Student: The target is the nucleotidyltransferase AbiEii toxin of a type IV toxin-antitoxin system from Pseudomonadota.

Target sequence: MGLRFYNLVAISGEMPDGGANHVNIAVASIPALLAMKGYAIENRLKRKDAYDIYYCVRNYPGGPEALAADCEPVLAHKEGKEGFRFIAGKFEAVDSFGPTSVRQFVQDTQILGDRSADQWQQDAFGQVAAWLRALGLRG

Starting minibinder: MYLVRIEKKDGKVPMLVVLSKENVEKLIEFLKRVYGSSMTITVDEEDDSYVIELPNGRITIRKV

In silico complex, binder last:
């Protein structure tokens, strides 16, 4: 028996009026989540916020370019664009708060797996930079 | 909110979606009904994450 989760998500993509028996899911999109995380990382400087940003970018189907394309509707909003610009500031260089915080978070929570701490930091910078470049927010 | 990554062993492209807590609970209840004892759930309270192992796939759920 195969996993059928994608069918549940597709069914939940239809929002029945009046609250019938349904599995509809009212959740933020990944682009919207990233904009909100930009505000979060700017305002509270938590390492987990940096990790969450990196995780979304690294694991997005189709990679950073596909994510950037899907971010276009959010980028068109003033608040969405500002959220992405906050991320750009925190991931400006490999030794910036963002990539450094990803490294520290995976060390502190012991989830390095097969990668060294340096590899985590370098990948966090590189993946987020590729996404920001595709958005037009990185020179 | 919860970030959910769904990997199938058949080589299909993984899915990445954001679910509310209520919908995570519905998903887990659905999976329990379909897979029963074939499902293994690992919960990491410090990482606020769940790993669900299935015969045909793996689902990672993280609070964000």
């Amino acid at each position: 028996m195969g996993l059928r989760f994608y069918n549940l998500v597709a069914i939940s993509g239809e929002m029945p009026d009046g609250g019938a028996n349904h599995v509809n899911i009212a959740v933020a999109s990944i682009p919207a989540l990233l904009a909100m995380k930009g505000y979060a990382i700017e305002n509270r400087l938590k390492r987990k916020d940096a990790y969450d940003i990196y995780y979304c970018v690294r694991n997005y189907p189709g990679g950073p370019e596909a994510l950037a394309a899907d971010c276009e509707p959010v980028l068109a909003h003033k608040e969405g664009k500002e959220g992405f610009r906050f991320i750009a500031g925190k991931f400006e260089a490999v030794d910036s708060f963002g990539p450094t915080s990803v490294r520290q978070f995976v060390q502190d929570t012991q989830i390095l797996g097969d990668r060294s701490a340096d590899q985590w930091q370098q990948d966090a910078f590189g993946q987020v930079a590729a996404w920001l470049r595709a958005l037009g927010l990185r020179g | 909110m919860y970030l959910v990554r769904i990997e199938k062993k058949d080589g299909k492209v993984p899915m990445l979606v954001v679910l509310s807590k209520e919908n995570v609970e519905k998903l887990i209840e659905f999976l329990k009904r379909v897979y029963g004892s074939s499902m293994t759930i690992t919960v990491d309270e410090e990482d606020d994450s769940y790993v669900i192992e299935l015969p045909n796939g793996r689902i990672t759920i993280r609070k964000v």

All structures and changes in binding here are predictions, not measurements.

What comes of L19I/N56M? Binder L19, on strand 2, rests against target I25 and V27, while binder N56 lies in a loop without lasting target contact.

Tutor: The variant ranks about level with the starting design, which remains the template for further substitutions. I19 keeps the same partners and M56 finds none, though the pose shifts. Either branched hydrophobic side chain seems acceptable at 19.

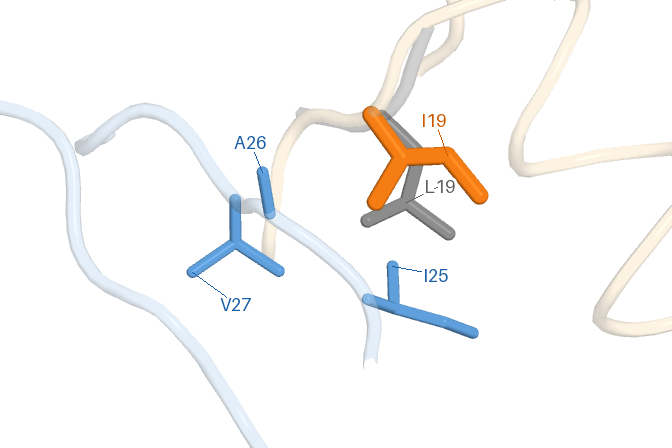
L19I beside target I25, A26 and V27, with the old side chain gray, the new one orange and target residues blue. Only one of the repeated predictions is pictured each time, with dashes for its possible hydrogen bonds; the text follows the consensus of the predictions, so the two can differ.

Student: And S20E? That loop serine only grazes target V27.

Tutor: Computed binding goes up, and this becomes the template. E20 hydrogen-bonds to target Y6, probably because it reaches farther than serine. Binder N23 and K26 also gain contacts with target A26 and I25, respectively.

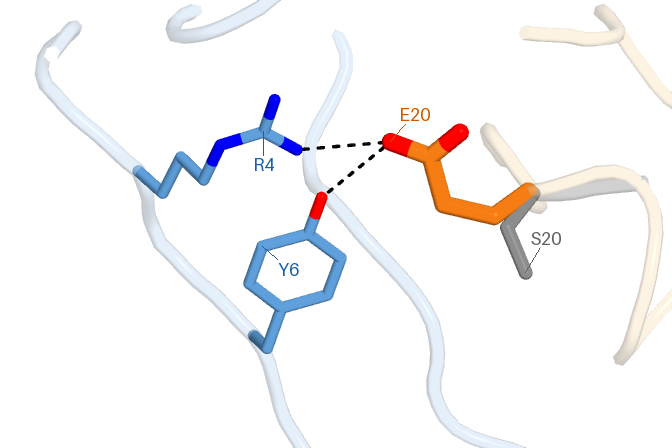
S20E with target R4 and Y6.

Student: What about V18A/V64A? Binder V18 forms a backbone hydrogen bond with target A28 and lies against A28, I30 and L33. The binder's terminal V64 touches target L33 and D52.

Tutor: The calculation favors the pair, and both carry forward. A18 keeps the backbone bond but packs only against target A28, while A64 merely brushes the surface. Binder M1 and L3 now meet target A28 and L33, respectively. Smaller side chains may let the binder settle closer, though neither substitution can be credited alone.

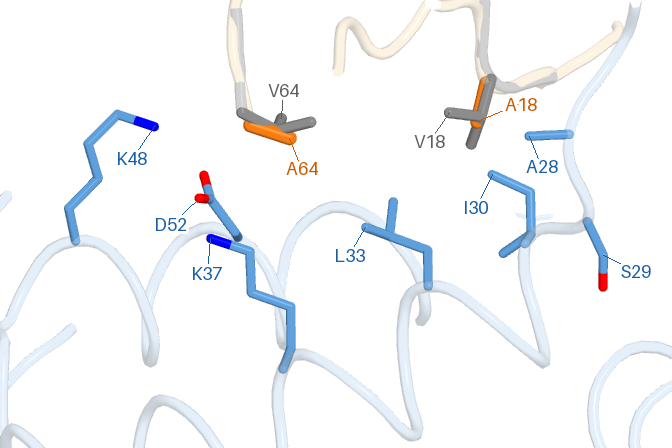
V18A/V64A among target A28, I30, L33, K37, K48 and D52.

Student: Next is A18G/K26R/R33T/V34I. Binder A18 pairs with target A28. On binder helix 1, K26 skims target V23, N24 and I25, R33 hydrogen-bonds to target N21, and V34 touches target G13.

Tutor: It ranks lower than the template. The helix gains contacts: R26 bonds to the backbone of target N24, and T33 and I34 reach target M15. But G18 retains only its backbone bond, and binder R5 loses its hydrogen bond to target N59. Glycine may loosen the strand enough to outweigh the gains.

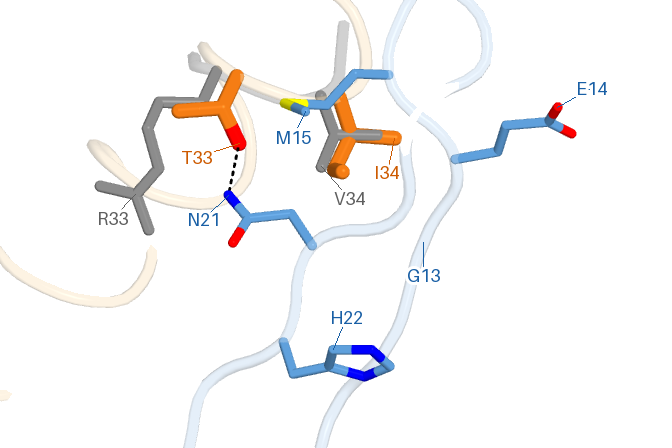
V34I and R33T near target G13, E14, M15, N21 and H22.

Student: How does V13M/L16Y/A18I/V34K fare? Binder V13 touches target P61, and L16 lies against target I30, C56, N59 and Y60. A18 and V34 meet target A28 and G13.

Tutor: Computed binding goes down sharply. The variant cannot be placed reliably, so its contacts are unknown. Isoleucine could crowd the strand pairing at 18, but any of the four might contribute.

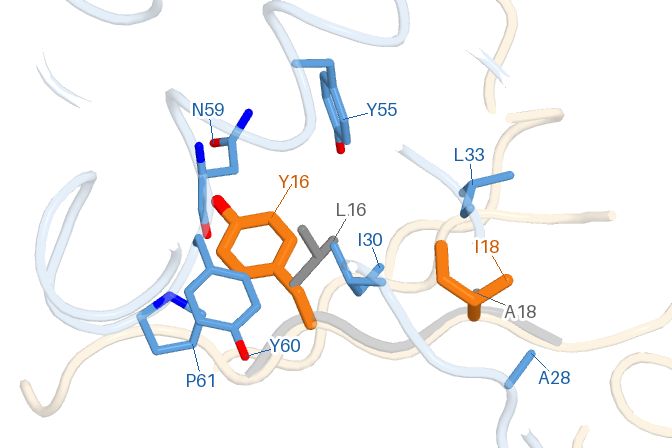
L16Y and A18I overlaid on the template's pose, near target A28, I30, L33, Y60 and P61.

Student: And A18G/K26D? The alanine sits against target A28, and the lysine lightly touches target V23 through I25.

Tutor: This scores far below the template, with no dependable pose. The earlier G18 variant suffers less, so aspartate may add a penalty, perhaps because it suits helices poorly. The other substitutions differ too, leaving that uncertain.

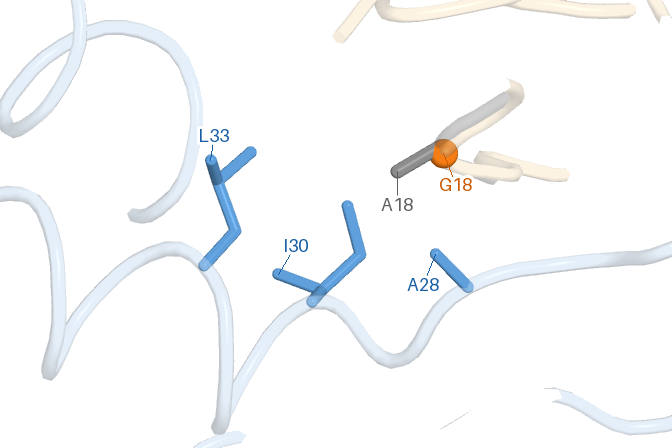
A18G overlaid on the template's pose, with target A28, I30 and L33.

Student: What does M1P/R62Y do? Binder M1 touches target A28 and L33. R62, on strand 5, forms a salt bridge with target D52 and lies along Y51 and Y55, close to the target's similarly charged K48.

Tutor: It is disfavored by the calculation. Y62 keeps the aromatic neighbors and hydrogen-bonds to target K48 and D52, while P1 hardly reaches target L33. Neutral hydrogen bonds may not replace the salt bridge, though the lost methionine packing could also matter.

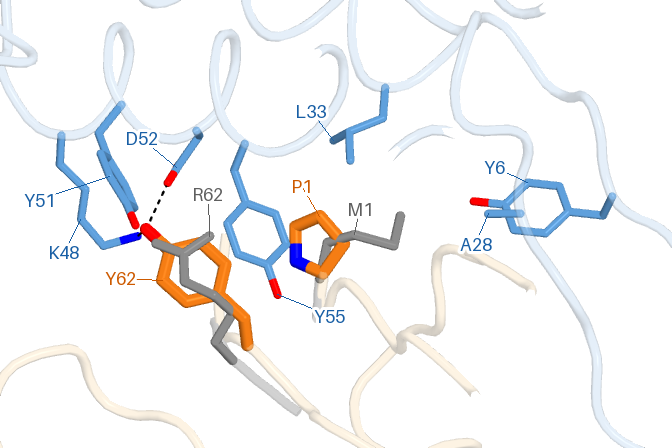
R62Y and M1P with target A28, L33, K48, Y51, D52 and Y55.

Student: Then L16F/V17M/K26H/A64I? Binder L16 occupies the patch around target I30, and V17 touches target V27. K26 and A64 make only glancing contacts.

Tutor: It is a much poorer predicted binder, and no trustworthy arrangement emerges. Extra bulk on strand 2 or at the terminus might interfere, but there are no contacts to settle the cause.

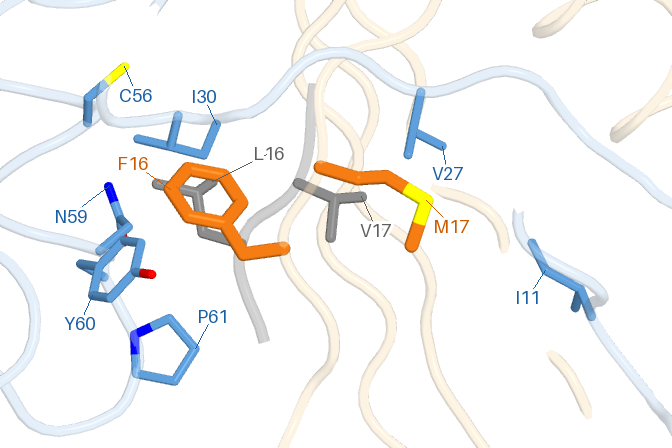
L16F and V17M near target V27, I30, C56, N59 and Y60.

Student: What about A18L/E20S/N23D/A64I? Binder A18 pairs with target A28, and E20 bonds to target Y6. N23 touches target I25 and bonds to the backbone of A26, while A64 is scarcely engaged.

Tutor: The variant ranks far lower, and its placement is uncertain. Leucine may overfill position 18, and two hydrogen bonds are put at risk, but these effects cannot be separated.

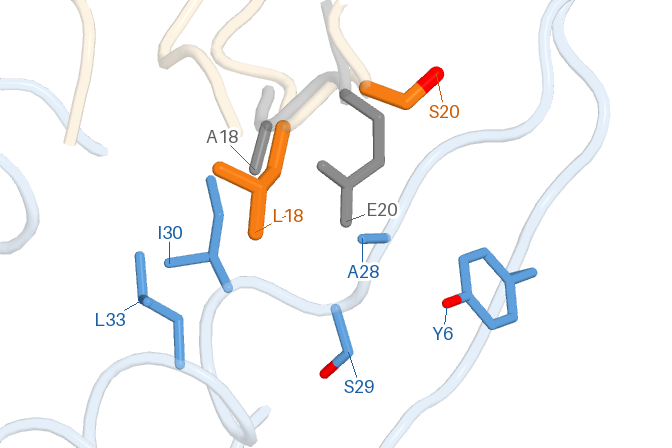
A18L and E20S with target Y6, A28, S29, I30 and L33.

Student: And F30M/R33Y, on helix 1? Binder F30 nestles among target I11, S12, N21, H22 and V23, and R33 bonds to target N21.

Tutor: The calculation strongly disfavors it and yields no reliable pose. Flexible methionine may fill that patch less well than a flat ring, although the tyrosine could also be responsible.

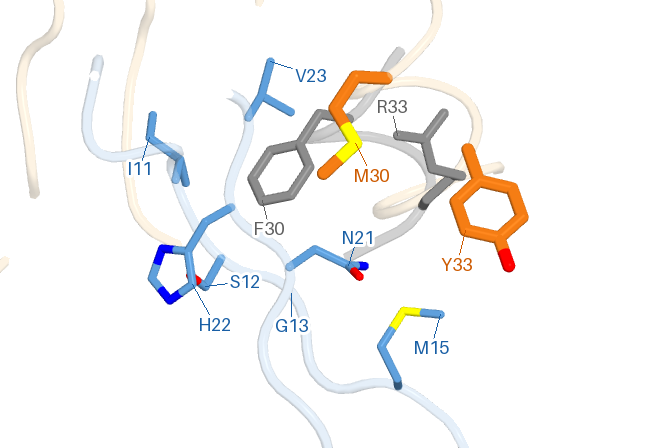
F30M/R33Y beside target I11, S12, N21, H22 and V23.

Student: How about E20S/R62F? Binder E20 bonds to target Y6, and R62 pairs with target D52 alongside Y51 and Y55.

Tutor: Computed binding goes down. S20 has no persistent partner, and F62 keeps only target Y55. Both aromatic replacements at 62 give up the salt bridge, suggesting that it matters, but this variant also undoes the favored S20E.

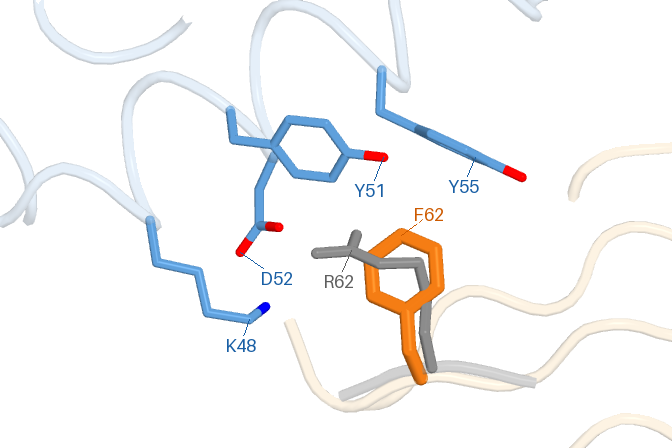
R62F with target K48, Y51, D52 and Y55.

Student: What happens with L16Y/V17I/E20K/S38R? Binder L16 contacts target I30, C56, N59 and Y60, V17 meets target V27, and E20 bonds to target Y6. S38 sits in a loop with no regular partner.

Tutor: It scores above the template and replaces it. Y16 lies against target I30 and P61, I17 keeps target V27, K20 rests on target Y6, and R38 stays free. Binder A18 also gains target L33, though some contacts elsewhere go. Strand 2 may fit better, but no substitution is isolated. Evidently the glutamate's hydrogen bond is dispensable here, and L16Y alone is unlikely to explain the earlier steep drop.

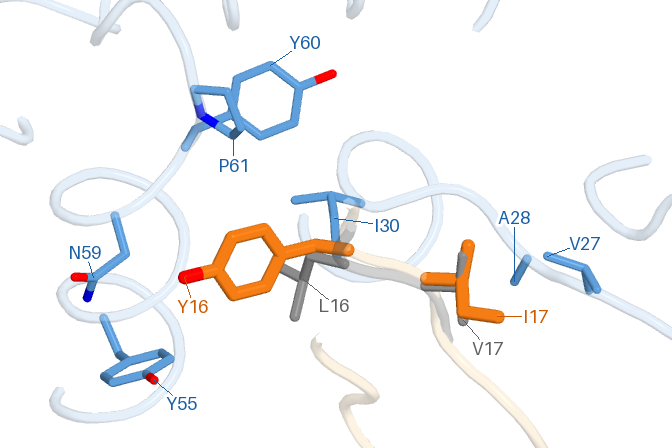
L16Y and V17I near target V27, I30, N59, Y60 and P61.

Student: And A18M/R33S? Binder A18 now touches target A28 and L33, and R33 still bonds to target N21.

Tutor: This ranks far lower, with no well-defined pose. Every variant with a residue larger than valine at 18 drops steeply, which suggests crowding, although each carries other substitutions.

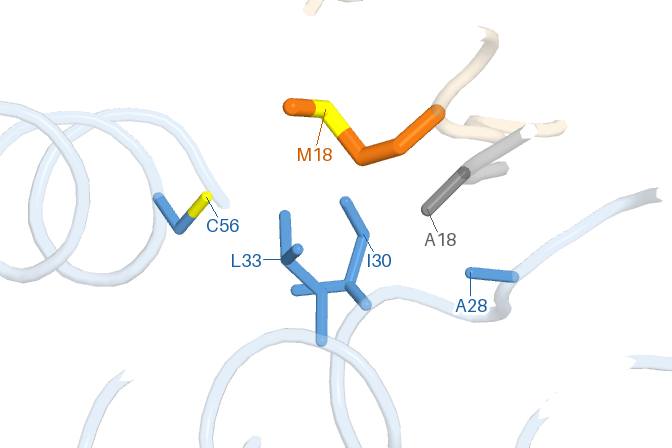
A18M with target A28, I30, L33 and C56.

Student: What about L3W? Binder L3, on strand 1, leans on target Y55.

Tutor: Computed binding falls a long way, and this time one substitution is responsible. No convincing pose remains, so I can only infer that tryptophan is too large for the interface or the binder's own fold.

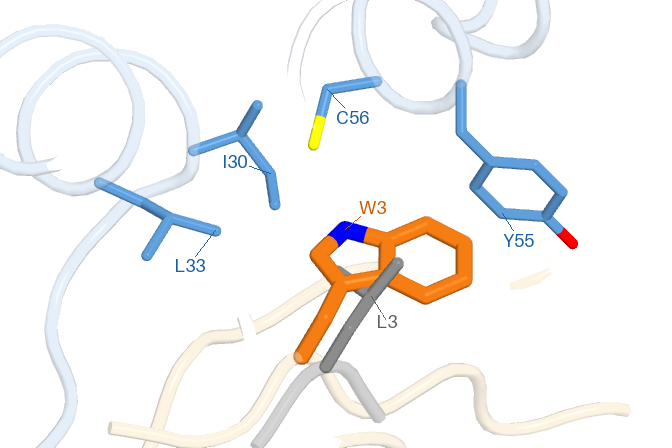
L3W beside target I30, L33, Y55 and C56.

Student: How does D47R/K63G do? Binder D47 is a loop residue without sustained target contact, and K63 hydrogen-bonds through its backbone to target K48.

Tutor: It is a better predicted binder and becomes the template. G63 keeps the backbone bond and R47 has no steady partner, so the contacts do not explain the gain. Removing a positive charge near target K48 is one possibility.

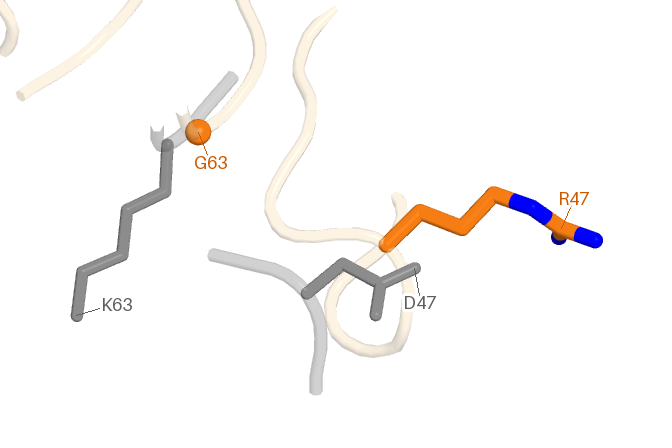
K63G and D47R, with no target residue close enough to be drawn.

Student: And R33N? The binder's arginine lies against target N21 and hydrogen-bonds to it.

Tutor: Computed binding is essentially unchanged, so the template stays. N33 touches target M15 and N21 without the hydrogen bond, suggesting that the bond adds little or the new packing compensates.

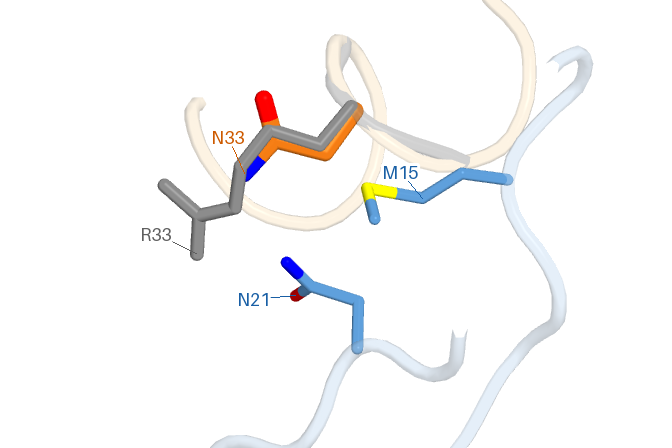
R33N with target M15 and N21.

Student: Which design is best overall?

Tutor: The one carrying L16Y/V17I/V18A/S20K/S38R/D47R/K63G/V64A. It ranks far above the start, and its interface is predicted with confidence.

Final sequence: MYLVRIEKKDGKVPMYIALKKENVEKLIEFLKRVYGSRMTITVDEERDSYVIELPNGRITIRGA

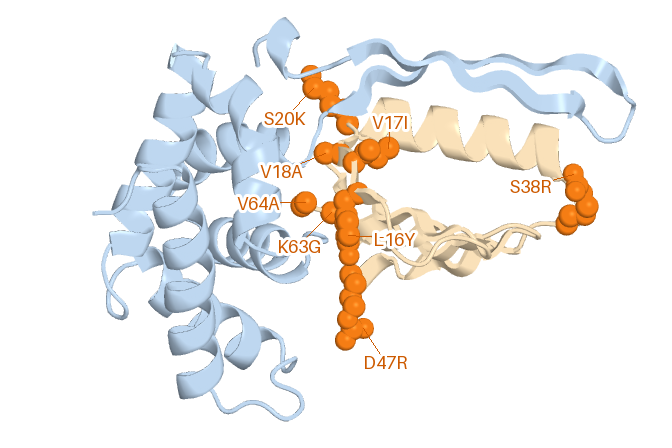
The whole final complex, with the target pale blue, the binder pale orange and side chains that differ from the start as orange spheres.

Student: What does this target want from a binder?

Tutor: The predictions favor a hydrophobic strand 2, with a small alanine at 18 pairing its backbone with target A28. Around it, binder Y16 covers target I30 and P61, and branched side chains at 17 and 19 cover target V27 and I25. On helix 1, the favored designs keep N23 bonded to target A26 and aromatic F30 against target I11 and V23. They also keep L3 on target Y55 and R62 paired with target D52, followed by small terminal residues.

Binder position 20 seems to suit a long side chain of either charge that reaches target Y6, and 33 accepts arginine or asparagine. The predictions argue most directly against tryptophan at 3. With less certainty, because the substitutions come in groups, they disfavor glycine or bulky residues at 18, aromatics at 62 and losing the ring at 30.